Mutating an antibody Fv against a BolA-like protein

The target is a BolA-like protein from Filarioidea: MNVTLQKKLEMALKPTHLSVEDFSDGCGLKFRLVIVSDSFDNKTTLASHRLVYDVLKEEMQAIHALEIKTYTPEKWNAIDESEKTKTVY

The starting Fv, numbered sequentially along each chain, is: VH: EVQLLESGGGLVQPGGSLRLSCAASGFTISNLYSNWVRQAPGKGLEWVSSIYMFTGSTYYADSVKGRFTISRDNSKNTLYLQMNSLRAEDTAVYYCAGYIPNSRMDVWGQGTTVTVSS VL: DIQMTQSPSSLSASVGDRVTITCRSSQRVLIFLNWYQQKPGKAPKLLIFVASRLQSGVPSRFRGSGSETDFTLTISGLQPEDSATYYCQQDYIVPLTFGGGTKVEIK

This is the structural model for those sequences.
Amino acid sequence: MNVTLQKKLEMALKPTHLSVEDFSDGCGLKFRLVIVSDSFDNKTTLASHRLVYDVLKEEMQAIHALEIKTYTPEKWNAIDESEKTKTVY
Amino acid sequence: EVQLLESGGGLVQPGGSLRLSCAASGFTISNLYSNWVRQAPGKGLEWVSSIYMFTGSTYYADSVKGRFTISRDNSKNTLYLQMNSLRAEDTAVYYCAGYIPNSRMDVWGQGTTVTVSS
Amino acid sequence: DIQMTQSPSSLSASVGDRVTITCRSSQRVLIFLNWYQQKPGKAPKLLIFVASRLQSGVPSRFRGSGSETDFTLTISGLQPEDSATYYCQQDYIVPLTFGGGTKVEIK
Repeated sequence: MNVTLQKKLEMALKPTHLSVEDFSDGCGLKFRLVIVSDSFDNKTTLASHRLVYDVLKEEMQAIHALEIKTYTPEKWNAIDESEKTKTVY
Repeated sequence: EVQLLESGGGLVQPGGSLRLSCAASGFTISNLYSNWVRQAPGKGLEWVSSIYMFTGSTYYADSVKGRFTISRDNSKNTLYLQMNSLRAEDTAVYYCAGYIPNSRMDVWGQGTTVTVSS
Repeated sequence: DIQMTQSPSSLSASVGDRVTITCRSSQRVLIFLNWYQQKPGKAPKLLIFVASRLQSGVPSRFRGSGSETDFTLTISGLQPEDSATYYCQQDYIVPLTFGGGTKVEIK
């Protein structure tokens, strides 16, 4: 599943940075995503997250929990180095 | 200053092989979402193959799957397309193309011509 | 596979005209739709990506719109240098697919 998520997110969003962390447990599949992409330009956080859910629509049938952080490359490059360390799970 | 330059096209008989090269300059090939796109004479554009930046995953059009292999050599800053078992319908101009996400640049080579003919 | 249907296949228009080209996908491609311009003997040039985002250096008379399955490229105030063939292309899911093209000619 982790490799499947990476491939699908990369295929659609063509990110400059992509992190997929698996924190699944006995309740089911759980993932944390950090995605940096031009696809999020001029979008609210809600609209950006909705785009990610739409990209992963088929995979969401099997995922119990999904935590998402989305950035444009400009916003990502403006983040202090210590903050980037905290946003990588 | 950012360029892709294709080479290796030519005339080949059906069943033959060719290797296309795509040399990158002004950027590192590993930072490119890379594609081969072809155009038969008088026809539209057809996607052939991709190699994706993060996973290194390779993808192929059904018409070339099993016959063509996309690869890159980072030490030579070059993308390749190995074409085996060539058919007449493979006759086209082959473009090397891609997207550099950090620079928001779409880059295309000038194309190289492959002719498959008896 | 996702088929991309472009309409019209060709058109003839005058300088200053508004030109509209449509592209329909056989399945949802969300916003992941590009528009390319190609002149004879040249490589394609990206005009629009993610349905509506204008590529750097492309004149503002070009506008992309749509989402899901129905997309439009509009040229407002057609110029002589806009004589070319235009392609839509989805890059949502492999195999990546192009429309059949629209040839734009100047009267």

Every structure and binding effect described here is computed, not measured.

The first mutant combines heavy Y33R and Y99L with light F32A and R53P. Heavy Y33 and Y99 hydrogen-bond to target E10 and D38, respectively, light F32 nestles against target A12, L13, L51 and V55, and light R53 pairs with target D41. Predicted affinity, relative to the parent sequence, decreases sharply. No reliable pose emerges, though alanine probably leaves the hydrophobic patch uncovered.

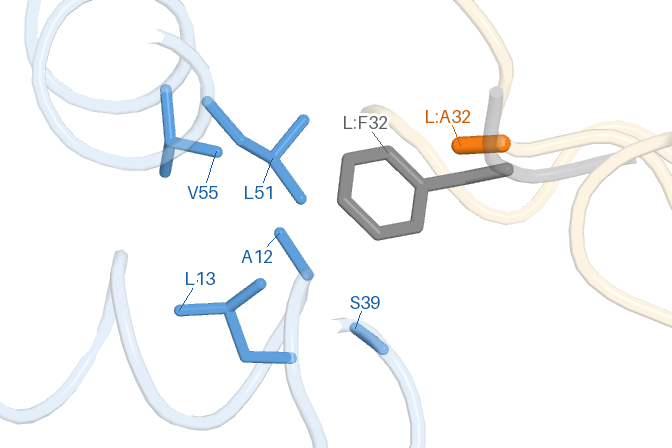
Light F32A overlaid on the parent pose near target A12, L13, L51 and V55, with the old side chain gray, the new orange and target residues blue. The close-ups each come from a single predicted structure, whose polar contacts are dashed; the text follows the consensus of the predictions, so the two can differ.

Next come heavy Y33F and T55R with light Y92W and I93A. Heavy Y33 and T55 hydrogen-bond to target E10, while light Y92 touches target A12 and light I93 grazes target M11. The takeaway is that predicted binding deteriorates greatly. The pose is uncertain, but removing hydroxyls that donate to the E10 carboxylate is a plausible cost.

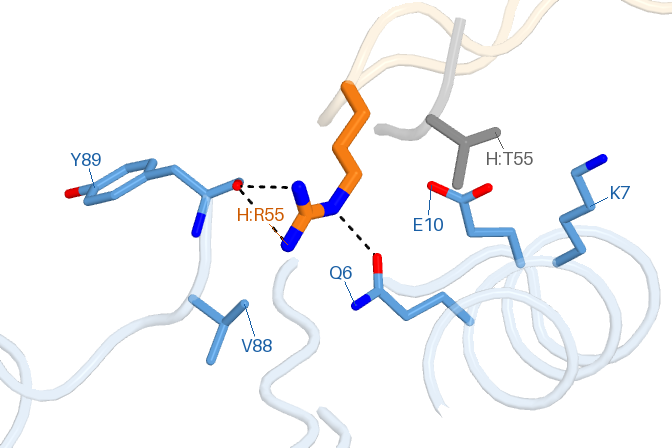
Heavy T55R near target Q6, K7 and E10.

Heavy P101N accompanies light R28E, F32Y and Y92R. Heavy P101 touches target T16, light R28 pairs with target D54, and light F32 and Y92 meet target A12. These mutations make modelled binding far weaker. There is no dependable pose, but added polarity may suit the hydrophobic patch poorly.

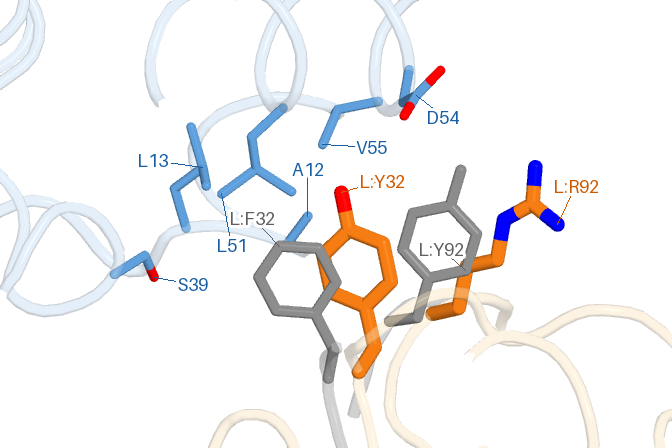
Light F32Y and Y92R overlaid on the parent pose near target A12, L13, L51 and V55.

Heavy Y52T and R104L come with light L30Y. Heavy Y52 lies against target E10 and M11, heavy R104 forms salt bridges with target D38, D41 and E74, and light L30 touches target D54 and V55. Should these be adopted, the target is expected to be held much more weakly. The placement is unresolved, though leucine cannot offset the acidic cluster's charge.

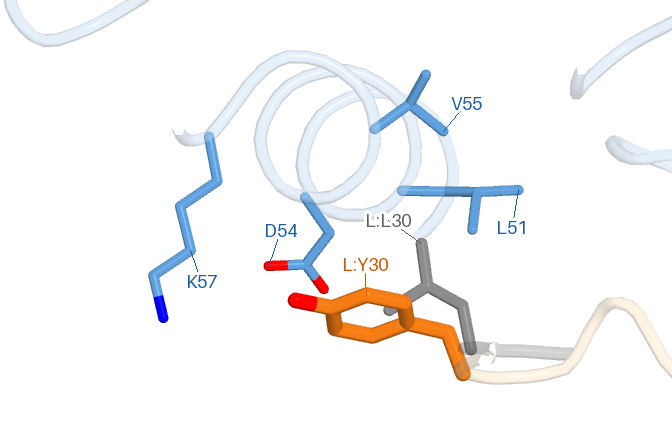
Light L30Y overlaid on the parent pose near target D54 and V55.

Another mutant carries heavy Y33D and F54W with light F32M and Y92K. Heavy Y33 bonds to target E10, heavy F54 covers target E10 and P15 through H17, and both light residues touch target A12. Computed affinity falls far below that of the parent sequence. No trustworthy pose results; the aspartate might repel target E10.

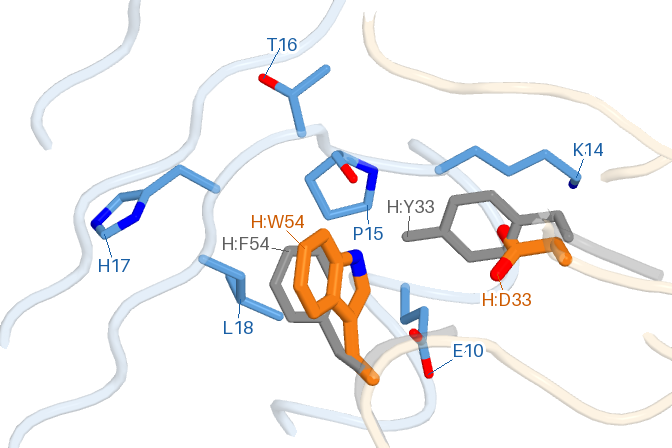
Heavy F54W and Y33D overlaid on the parent pose near target E10, K14, P15 and H17.

Heavy P101L and R104E, with light I93M, replace residues that respectively touch target T16, pair with the acidic cluster and brush target M11. The upshot is a large drop in predicted binding. With the pose unsettled, repulsion between the new glutamate and the target's carboxylates is only a likely explanation.

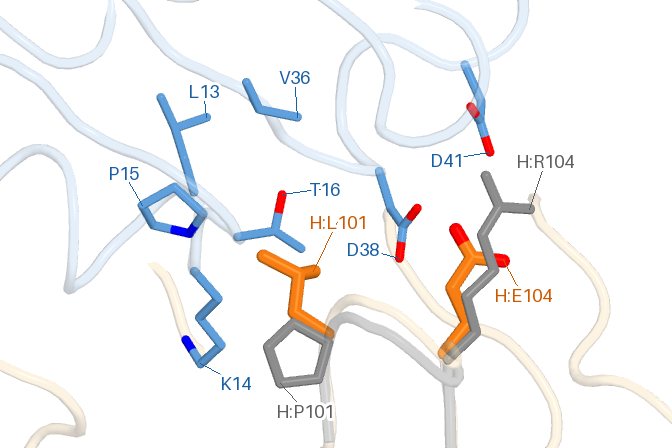
Heavy P101L and R104E overlaid on the parent pose near target T16, D38 and D41.

Light L30N, I31R, R53K and V94A alter side chains that meet target D54 and V55, L51, D41, and M11, respectively. Together they make predicted binding much weaker. No pose is credible, but lysine keeps the charge, so lost hydrophobic contact seems the likelier cause.

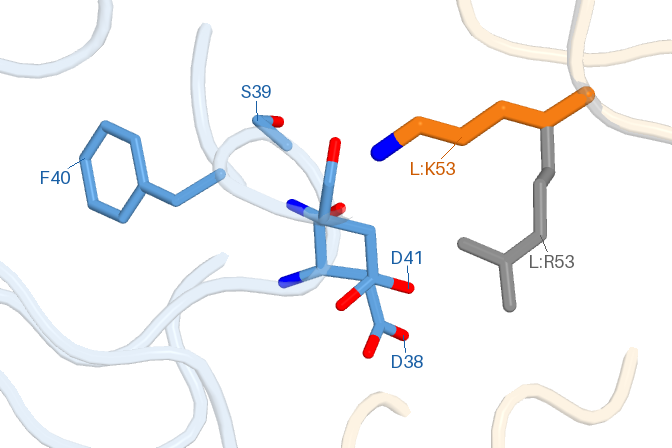
Light R53K overlaid on the parent pose near target D38 and D41.

Heavy Y52F, F54L and N102D join light R53N. Heavy Y52 and F54 flank target E10, heavy N102 grazes target T16, and light R53 pairs with target D41. With these adopted, the target is predicted to be held about equally tightly, and the parent sequence stays. Heavy F52 adds contact with target K14, and heavy L54 keeps the phenylalanine's contacts. Salt bridges from light residues 53 and 91 to target D41 and K14 disappear, so gains and losses may cancel.

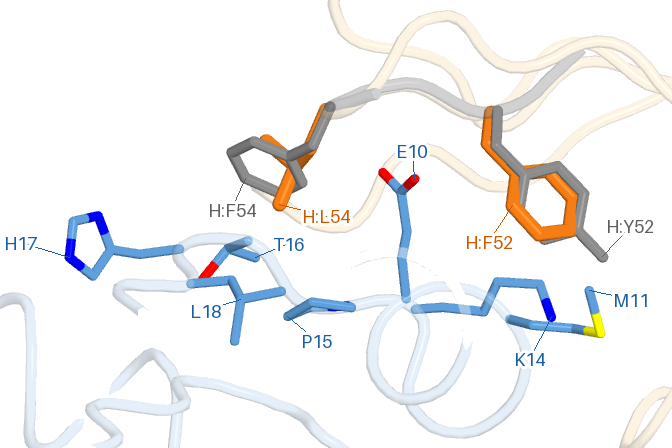
Heavy F54L and Y52F near target E10, M11, K14 and P15.

Heavy F54L is now paired with heavy M53R and N102E. Heavy M53 and F54 bond to target E10 through their backbones, and heavy N102 only skims target T16. Predicted affinity increases over the parent sequence, and all three mutations carry forward. Heavy R53 and E102 both settle against target T16, and the backbone bonds survive, although heavy R104 loses its salt bridge to target D38. Longer side chains reaching T16 may explain the gain, but none is tested alone.

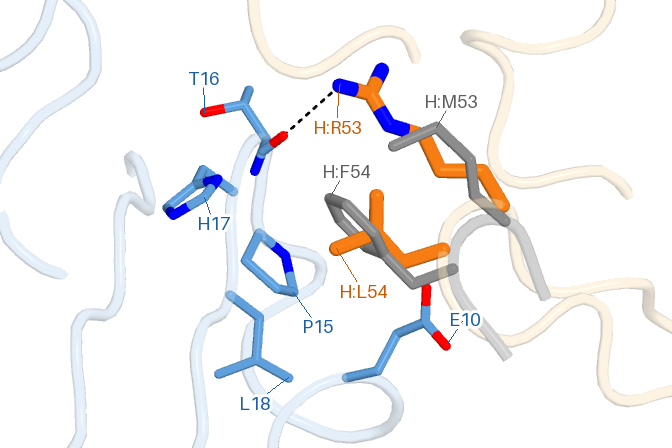
Heavy F54L and M53R near target E10, P15, T16 and H17.

Heavy Y52F, M105K and D106G come with light L96F. Only heavy Y52 has steady contacts, with target E10 and M11. The takeaway is that predicted binding improves, and this mutant becomes the parent sequence. Heavy F52 keeps those contacts, and light F96 reaches target M11, plausibly because a larger ring can meet the flexible methionine. Heavy K105 and G106 make no lasting contact, so any contribution from them is unexplained.

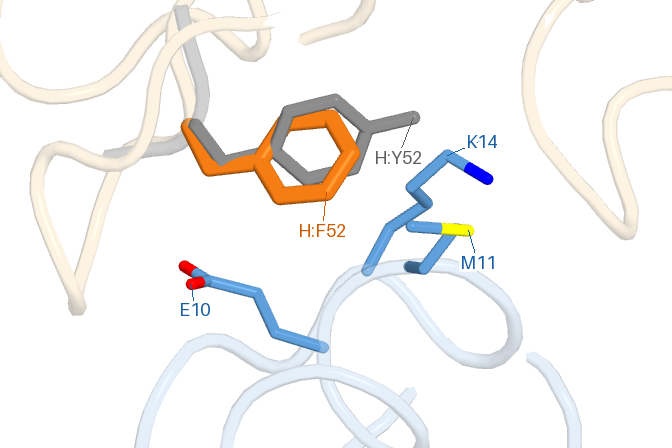
Heavy Y52F near target E10, M11 and K14.

Heavy Y33K, F52L, T55V and P101L change three residues surrounding target E10 and the proline touching target T16. They make computed binding far weaker. The pose is unreliable; losing both hydroxyls near E10 may again matter, even with a lysine offered instead.

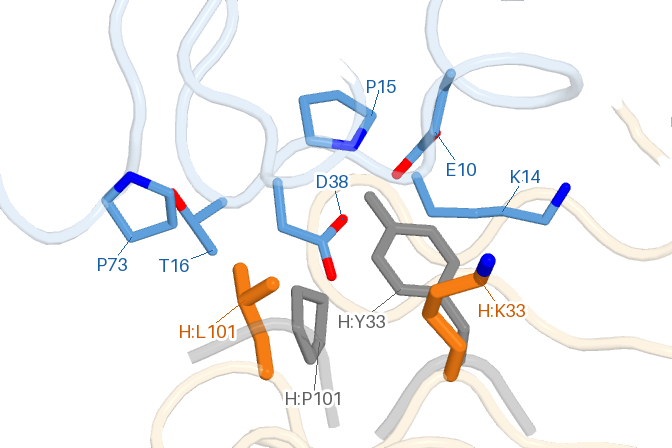
Heavy Y33K and P101L overlaid on the parent pose near target E10, K14 and T16.

Heavy F52G and T58I accompany light R53N and D91G. Heavy F52 covers target E10 and M11, heavy T58 has no steady partner, and light R53 and D91 pair with target D41 and K14. Should these be adopted, the predicted hold is much looser. No convincing pose forms, and the glycines may leave gaps and loosen their loops.

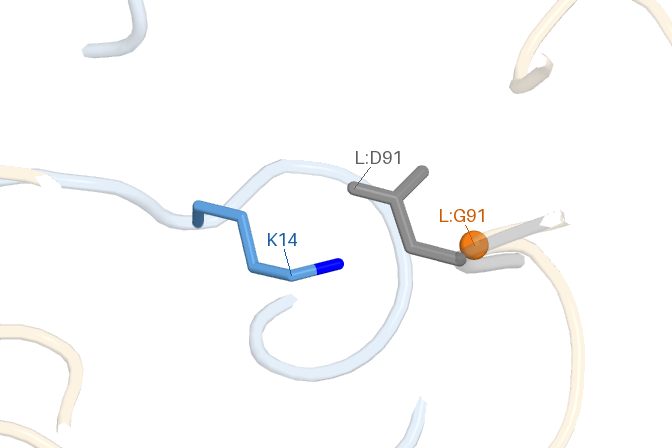
Light D91G overlaid on the parent pose near target K14.

Heavy L54Q and R104N come with light F32I and Y92W. Heavy L54 covers target P15 through H17, heavy R104 pairs with target D41 and E74, and both light residues line the patch around target A12. Modelled affinity decreases steeply against the parent sequence. Heavy Q54 trades its packing for a bond to the target L18 backbone, heavy N104 forms no salt bridges, and light I32 and W92 touch only A12. Lost charge pairing and hydrophobic cover probably both count.

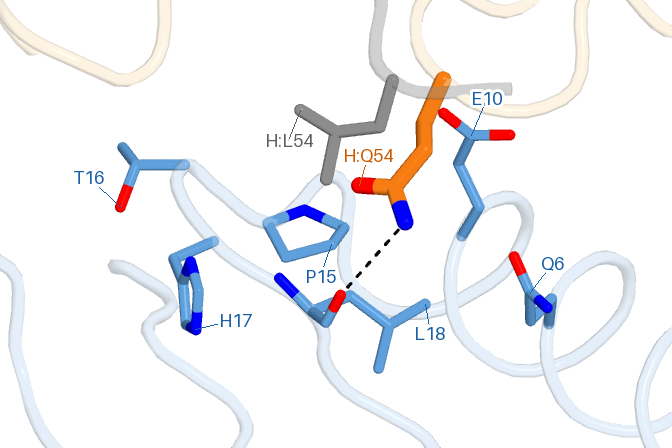
Heavy L54Q near target E10, P15, H17 and L18.

Heavy Y33H and Y99P, with light R53S, replace partners of target E10, D38 and D41, respectively. The upshot is that predicted binding holds roughly steady, leaving the parent sequence in place. Heavy H33 bonds to the target K14 backbone, light S53 hydrogen-bonds to D41, and heavy P99 loses contact. New packing of light F49 and V50 on target D38 and S39 may compensate.

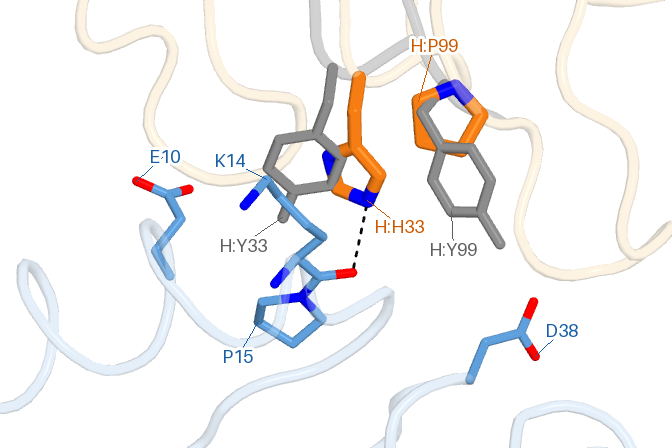
Heavy Y33H and Y99P near target E10, K14 and D38.

Heavy F52V joins light R28G and L30P. Heavy F52 touches target E10 and M11, light R28 now sits near the like-charged target K57, and light L30 touches target D54 and V55. The mutations make predicted binding weaker. Heavy V52 loses target M11 and light P30 loses target V55, which probably outweighs any relief from removing the arginine.

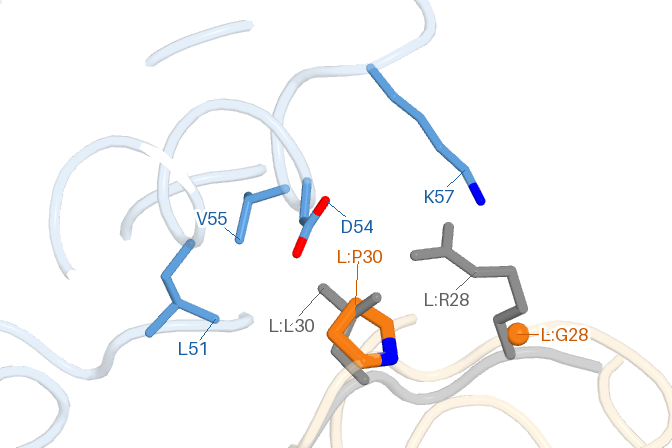
Light L30P and R28G near target D54, V55 and K57.

Heavy Y33H, L54F and T55V come with light F32D. The heavy residues all engage target E10, and light F32 covers the hydrophobic patch. Should these be adopted, the target is expected to be held far more weakly. Heavy F54 keeps the leucine's contacts, but heavy H33 and V55 make no side-chain bonds to E10, and light D32 all but leaves the patch. Since heavy Y33H was tolerated earlier, heavy T55V and light F32D are the likelier causes.

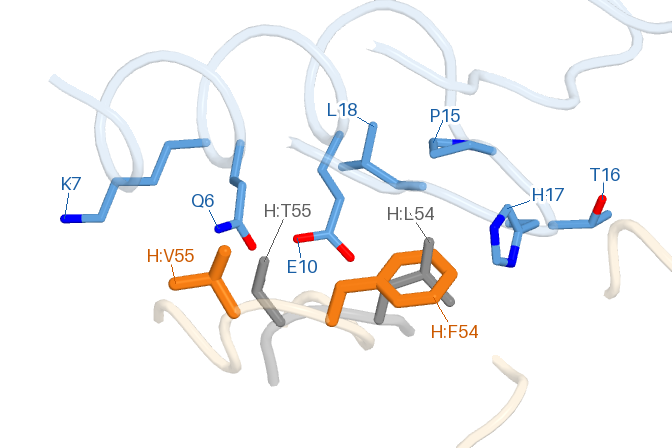
Heavy L54F and T55V near target K7, E10, P15 and H17.

The best design carries heavy Y52F, M53R, F54L, N102E, M105K and D106G with light L96F. It has a confidently modelled interface and far better predicted binding than the start: VH: EVQLLESGGGLVQPGGSLRLSCAASGFTISNLYSNWVRQAPGKGLEWVSSIFRLTGSTYYADSVKGRFTISRDNSKNTLYLQMNSLRAEDTAVYYCAGYIPESRKGVWGQGTTVTVSS VL: DIQMTQSPSSLSASVGDRVTITCRSSQRVLIFLNWYQQKPGKAPKLLIFVASRLQSGVPSRFRGSGSETDFTLTISGLQPEDSATYYCQQDYIVPFTFGGGTKVEIK

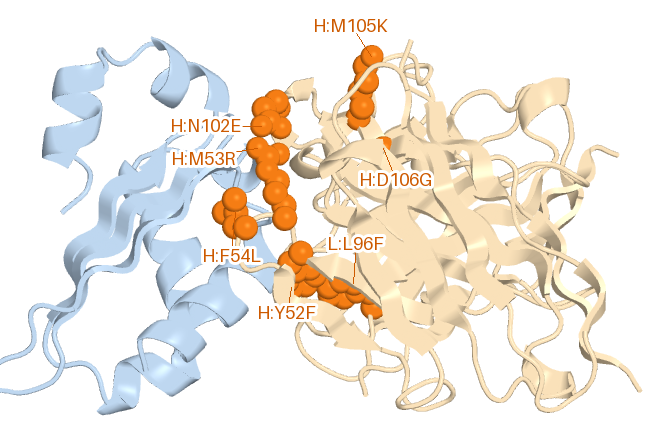
The final complex, with the target pale blue, the binder pale orange and side chains that differ from the start as orange spheres.

The predictions favor surrounding target E10 with hydrogen-bond donors: the backbone of heavy 53 to 55 and the hydroxyls of heavy T55 and Y33, though histidine can be tolerated at heavy 33. They favor aromatics at heavy 52 and light 96 against target M11, leucine or phenylalanine at heavy 54, and long side chains at heavy 53 and 102 beside target T16. Light F32 and L30 supply hydrophobic cover around target V55, heavy R104 answers the acidic cluster, and light D91 pairs with target K14; the charge at light 53 appears dispensable. Since mutations always come in groups, each assignment is an inference, but the predictions disfavor replacing light F32, removing the positive charge at heavy 104, dropping the heavy T55 hydroxyl, or shrinking the side chains against target M11.